# Nanobody variants against a Sphingomonas DUF6265 protein

Target, a DUF6265 domain-containing protein from an unclassified Sphingomonas: MPLAATGSDDNTGLPEWLAGRWCGADGPQGQTCETWQQAAGGTMLGTSQTVKDGKTVAFEFLRITLEGGIAVYLPQPGGNPPVPFRAVAGKEGVTFVNAAHDYPQRIQYRRVSDMLTAEISLADGSKAMRWTFNRVH

Starting nanobody (VHH): EVQLVESGGGLVQPGGSLTLSCAASGSDIDFYDMAWYRQAPGKKRELVAGITFDGSTDYMDSVKGRFTISRDNAKNSVYLQMNSLRAEDTAVYYCAAIFPPSQSVLRYWGQGTLVTVSS

In silico complex, binder last:
């Protein structure tokens, strides 16, 4: 068998480990699930949906794209026009920054096994909010 | 989706009081954090006061002790009581519904209500 390689699959720099369905605990504001498709064509597509009492109470359309080899996170909360956040170097997971945005200015994903953590904050890490999700199979 | 309509703005003298109201429709606000923002001419919109879905409040330093945010989930409404008004409080005031578990923070905005503090 020749080595299985695809020269047309240019996904270098995308956080492919995000792929899957991830759900948080049910809580007083509902249960949030976030789903990321496998990377294809230099893009990862995703959604976030919060359900409370049988109704969708919040959602986002999500993309991560490559611009000049740099991952760019493009969230559309409620379907609103996206505000781009650009990947920066970091020690854990992937961190996206837009210092010109009012809040958040920083969005980080980290994965350990079947646990995904999302964190948002100001650029200096202050005013942080954090969510933990478990993978759903 | 939630739709927000602010009211209660107007012209007031320094030291006066106003109550702003924000009526929500389309969804119950009881699971949203709610906030008042303001924008003066030539300045960025700034957070004035916030109230979490479970009732905790926070205020910008310059309004502490003068402004009070409250919510009435049964009436699907949020209020900003503004006392001891100063000229620097002049701005368009916006109500916001905030769902923080969204990674980019889902926010719905009203159209705003103008507050002018002038003699």
């Amino acid at each position: 068998m020749p080595l299985a390689a695809t020269g047309s699959d240019d996904n270098t720099g995308l956080p492919e480990w995000l792929a899957g369905r991830w759900c948080g605990a049910d809580g007083p504001q509902g249960q949030t699930c976030e789903t990321w498709q496998q990377a294809a064509g230099g893009t990862m597509l995703g959604t976030s949906q919060t359900v409370k009492d049988g109704k969708t109470v919040a959602f986002e359309f999500l993309r991560i794209t490559l611009e000049g080899g740099i991952a760019v996170y493009l969230p559309q909360p409620g379907g609103n026009p996206p505000v781009p956040f650009r990947a920066v170097a970091g020690k854990e997971g992937v961190t996206f920054v837009n210092a010109a945005h009012d809040y958040p200015q920083r969005i980080q994903y980290r994965r350990v096994s079947d646990m995904l953590t999302a964190e948002i904050s100001l650029a200096d890490g202050s005013k942080a909010m954090r969510w933990t999700f478990n993978r759903v199979h | 989706e939630v739709q927000l309509v602010e009211s209660g703005g107007g012209l007031v003298q320094p030291g006066g009081s106003l109550t702003l109201s924000c009526a929500a429709s389309g969804s119950d606000i009881d699971f949203y954090d709610m906030a008042w923002y303001r924008q003066a001419p030539g300045k960025k919109r700034e957070l004035v006061a916030g109230i979490t879905f479970d009732g905790s409040t926070d205020y910008m330093d310059s309004v502490k002790g003068r402004f009070t945010i409250s919510r009435d989930n049964a009436k699907n409404s949020v209020y900003l009581q503004m006392n001891s008004l100063r000229a620097e409080d002049t701005a368009v005031y916006y109500c916001a519904a905030i769902f923080p578990p969204s990674q980019s923070v889902l926010r719905y905005w009203g159209q705003g209500t103008l507050v002018t503090v002038s003699s």

The site lay mostly on target strands, with acidic Glu34 and Glu60 among nonpolar and aromatic residues such as Val57, Tyr73, Met129 and Trp131. The binder approached it mainly through CDR3. Numbering is sequential along each chain.

All structures and effects on binding described here were computed, not measured. Each candidate was made from the best design so far, the parent sequence, and its mutations were carried forward only if it ranked higher.

1. F99R with R107L was predicted to diminish binding. Binder Phe99 had rested against target Gln29, Thr50, Val57 and Ala58, while binder Arg107 had formed a salt bridge with target Asp102. Either loss could have mattered, but the candidate could not be placed reliably.

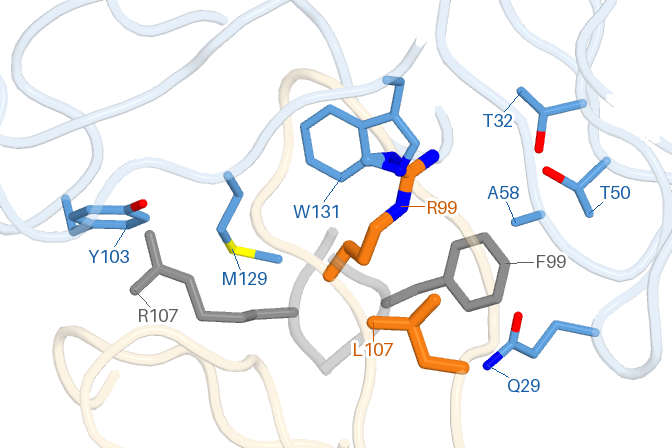
F99R and R107L, with old side chains in gray, new ones in orange and target residues, including Thr50, Ala58 and Tyr103, in blue. Only one of the repeated predictions is pictured each time, with dashes for its possible hydrogen bonds; the discussion ignores those that don't recur across predictions.

2. With F99V and R107A, predicted affinity was lower. Both side chains shrank, removing the same aromatic ring and positive charge. No dependable pose emerged to show what replaced their contacts.

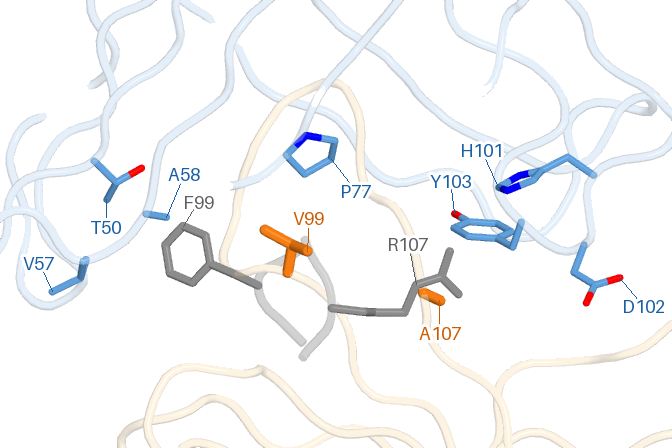
F99V and R107A with target Thr50, Val57, Ala58 and Asp102.

3. F31M and P100I made the modelled interaction stronger, and both were kept. In CDR1, Met31 retained the backbone hydrogen bond to target Gln29 and contact with Val57, but left Lys52. In CDR3, Ile100 reached target Trp131 as well as Met129, which proline already touched. A branched hydrocarbon plausibly suited that nonpolar patch, although neither mutation was tested alone.

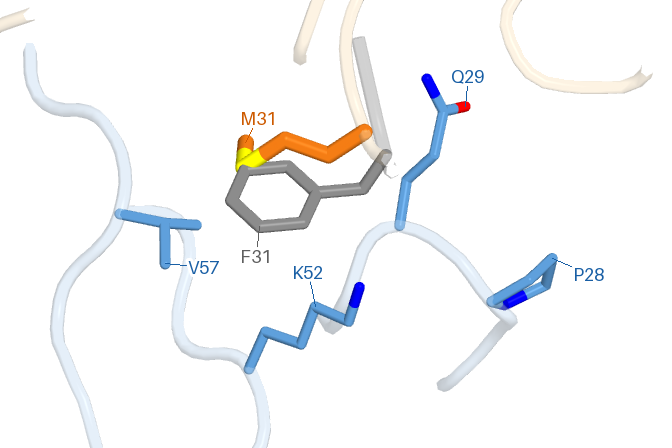
F31M with target Pro28, Gln29, Lys52 and Val57.

4. Q103R plus V105Y was predicted to boost binding and gave the next parent sequence. Binder Gln103 had hydrogen-bonded to target Glu34, Tyr73 and Tyr109. Arginine instead formed a salt bridge with Glu34 and lay against Trp131 and Phe133, suggesting a good match to acidic and aromatic surroundings. Binder Tyr105 traded valine's contact with target Pro104 for Ile120 and Met129.

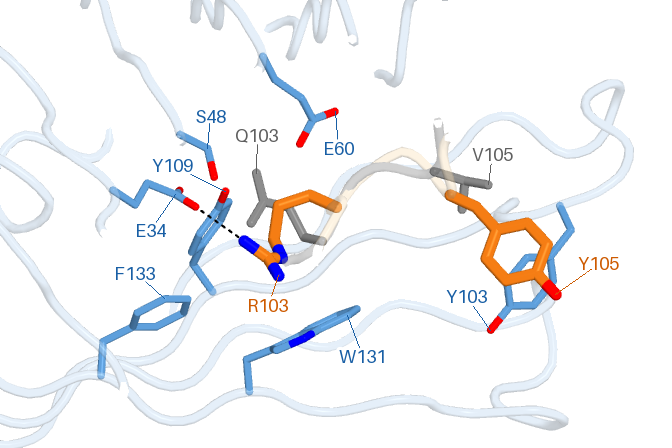
Q103R and V105Y with target Glu34, Glu60, Tyr103 and Trp131.

5. After P101S and the reversion Y105V, predicted affinity was much higher, and this candidate became the parent sequence. Binder Pro101 had touched target Gln29, whereas serine hydrogen-bonded to Glu60. Binder Val105 kept target Tyr103 but gave up Ile120 and Met129. Binder Arg103 now paired with both target Glu34 and Glu60 and hydrogen-bonded to Ser48 and Tyr73, so the mutations may together have let the loop settle better.

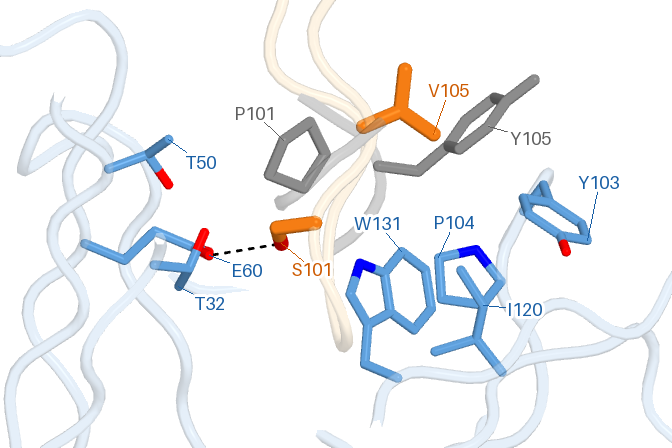
P101S and Y105V with target Glu60, Tyr103 and Ile120.

6. The modelled interaction became much weaker with I100V and R103V. Binder Val100 still met target Met129 and Trp131, but binder Val103 reached only target Tyr73. Losing arginine's salt bridges and hydrogen bonds was the likelier cause.

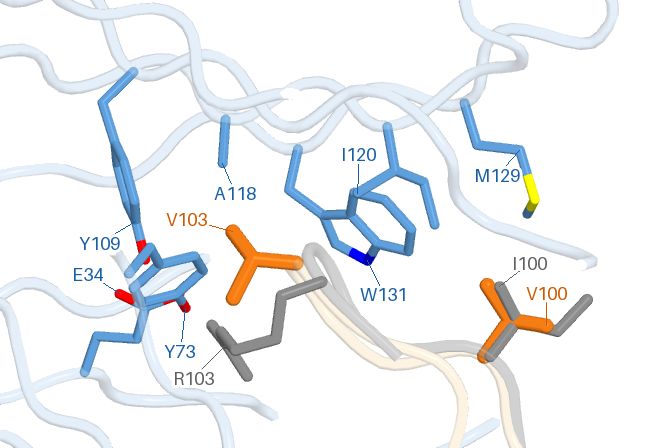
R103V and I100V with target Glu34, Tyr73, Met129 and Trp131.

7. R103Y and S104Y were predicted to diminish binding sharply. They removed the arginine and a serine that had hydrogen-bonded to target Glu60 and touched Pro77. Two bulky rings may have fitted poorly, but the pose was too uncertain to tell.

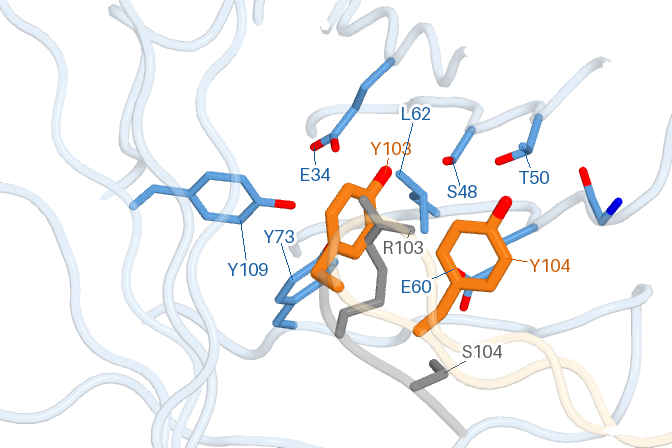
R103Y and S104Y laid onto the parent sequence's pose, with target Glu34, Glu60 and Tyr73.

8. I100V paired with R103P gave far lower predicted affinity. Binder Val100 again kept isoleucine's partners. Binder Pro103 lay against target Glu60, Leu62 and Tyr73 without arginine's polar bonds, and binder Ser101 lost its bond to Glu60. Packing alone apparently could not compensate.

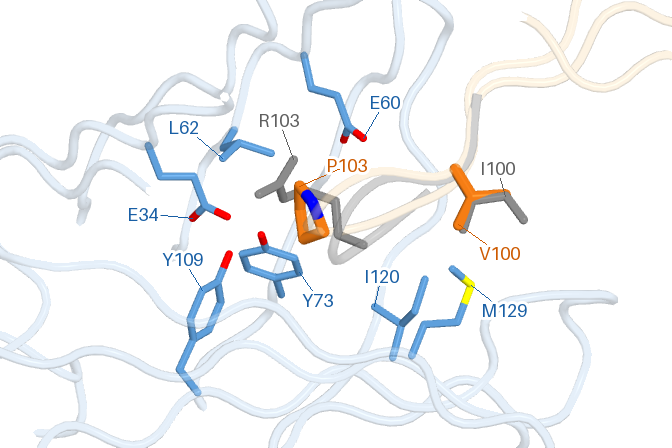
R103P and I100V with target Glu60, Leu62, Tyr73 and Met129.

9. For F53H with R103I, the modelled interaction was far weaker. In CDR2, Phe53 had covered target Pro28 and Gln29, while histidine only grazed Gln29. The pose shifted, and binder Ile103 nestled among target Tyr73, Ile107, Tyr109, Ala118 and Ile120. Those nonpolar contacts seemingly did not offset the lost salt bridges and CDR2 packing.

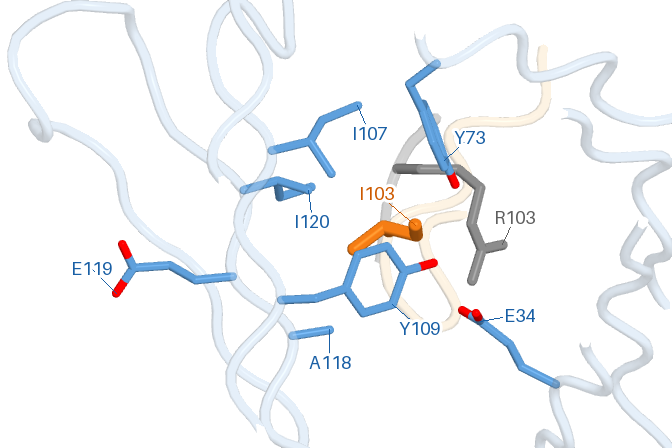
R103I with target Tyr73, Ile107, Tyr109 and Ile120.

10. F53Q and I100L lowered predicted affinity greatly. A polar amide replaced the ring beside target Pro28, and the side chain facing target Met129 and Trp131 changed its branching. Without a trustworthy pose, the cause stayed unresolved.

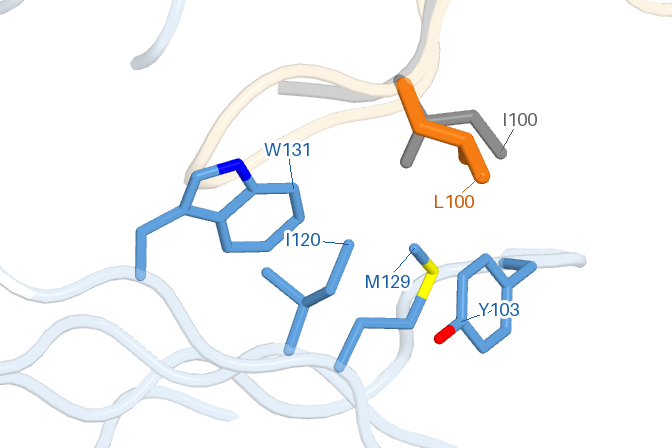
I100L with target Tyr103, Ile120, Met129 and Trp131.

11. Combining F53K with S101W was predicted to diminish binding severely. Binder Lys53 held neither target Pro28 nor any other steady partner. Binder Trp101 leaned on target Val57 and Ala58 in place of serine's bond to Glu60. The binder shifted, perhaps to accommodate the large ring, and its Met31 lost target Gln29 and Lys52.

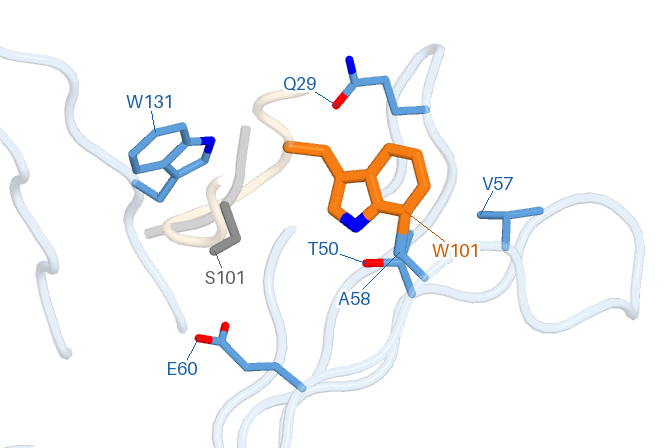
S101W with target Val57, Ala58 and Glu60.

12. M31I and R103G left the modelled interaction much weaker. Binder Ile31 preserved methionine's contacts, whereas binder Gly103, lacking a side chain, scarcely reached the pocket arginine had filled. This again pointed to position 103.

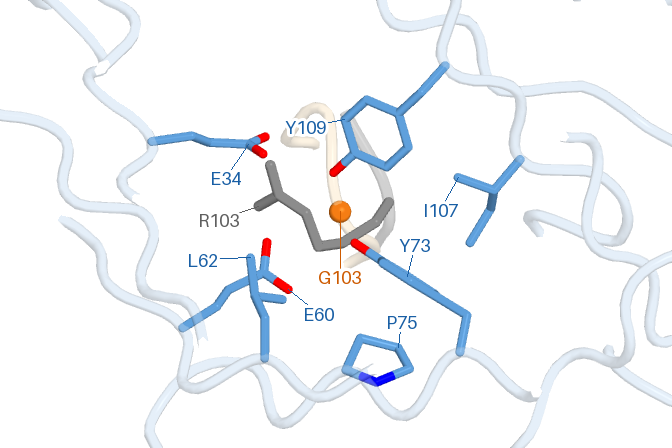
R103G with target Glu34, Glu60, Tyr73 and Ile107.

13. Predicted affinity was far lower with S102G and L106M. Binder Ser102 had rested on target Trp131, which glycine merely brushed. Binder Met106 kept leucine's contact with target Pro77 but exchanged Glu60 for Gly78. CDR1 and CDR2 also lost contacts, possibly because a more flexible CDR3 positioned the binder less well.

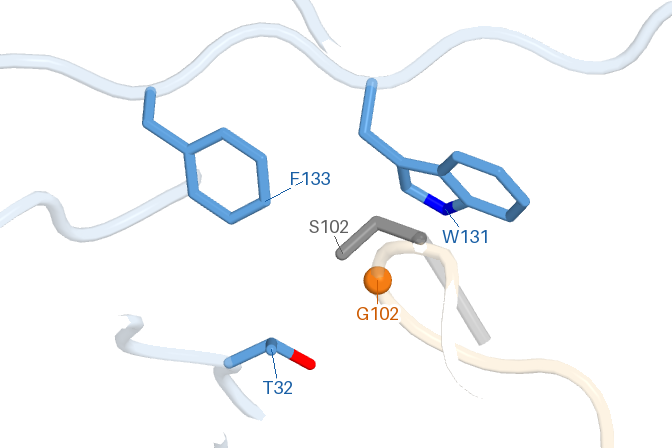
S102G with target Thr32, Trp131 and Phe133, the old binder laid onto the new pose.

14. F53L with L106N weakened the modelled interaction. Binder Leu53 kept target Gln29 but lost Pro28, and binder Asn106 kept target Pro77 but lost Glu60. Reduced packing may have been responsible, along with lost hydrogen bonds from binder Tyr32 and Tyr108 to the backbone of target Val57.

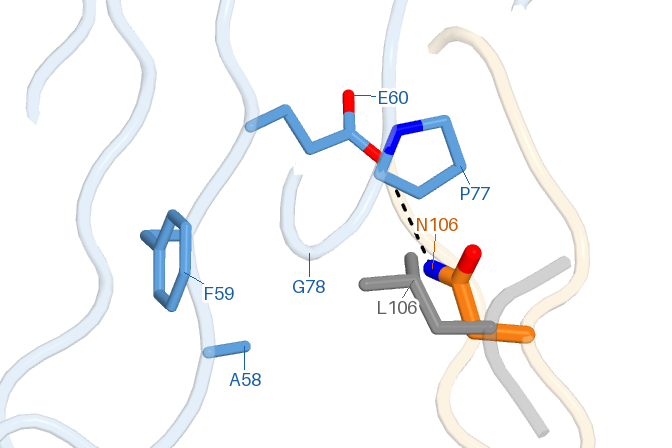
L106N with target Glu60, Pro77 and Gly78.

15. F53Y and Y108P were predicted to diminish binding greatly. One added a hydroxyl to the ring near target Pro28 and Gln29, and the other removed the side chain bonded to target Val57. Proline might also have distorted CDR3, but no reliable pose was available to check.

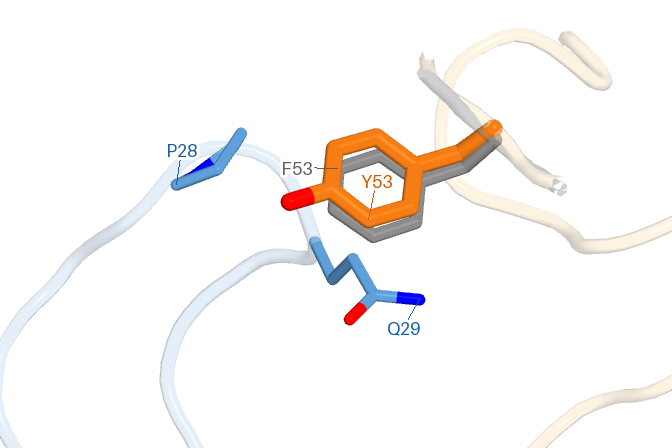
F53Y laid onto the parent sequence's pose, with target Pro28 and Gln29.

The best design overall was candidate 5: EVQLVESGGGLVQPGGSLTLSCAASGSDIDMYDMAWYRQAPGKKRELVAGITFDGSTDYMDSVKGRFTISRDNAKNSVYLQMNSLRAEDTAVYYCAAIFISSRSVLRYWGQGTLVTVSS

It carried F31M, P100I, P101S and Q103R. Its interface was confidently modelled, and its predicted affinity was much higher than that of the starting nanobody.

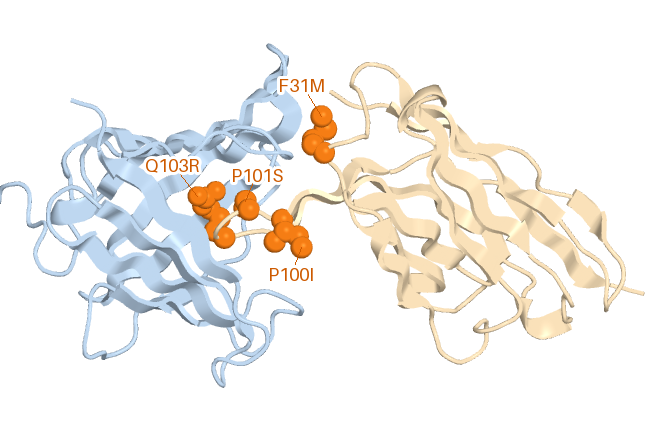
The final complex, with the target in pale blue, the binder in pale orange and side chains that differ from the start as orange spheres.

The predictions favored a CDR3 built around target Glu34 and Glu60. Binder position 103 did best with a long, positively charged arginine reaching both, supported by small hydrogen-bonding serines at 101 and 104. Around this polar center they favored nonpolar packing: binder Ile100 on target Met129 and Trp131, binder Phe99 on target Thr50 and Ala58, binder Leu106 on target Pro77, and binder Phe53 on target Pro28. The binder's Met31, Tyr32 and Tyr108 held target Val57.

The clearest change to avoid was an uncharged replacement for binder Arg103. Candidates also fared worse when they put bulky rings at binder positions 101 or 104, glycine at 102 or proline at 108, or replaced Phe53, Phe99, Leu106 or Arg107. Because mutations came in pairs, these preferences for single positions remained inferences.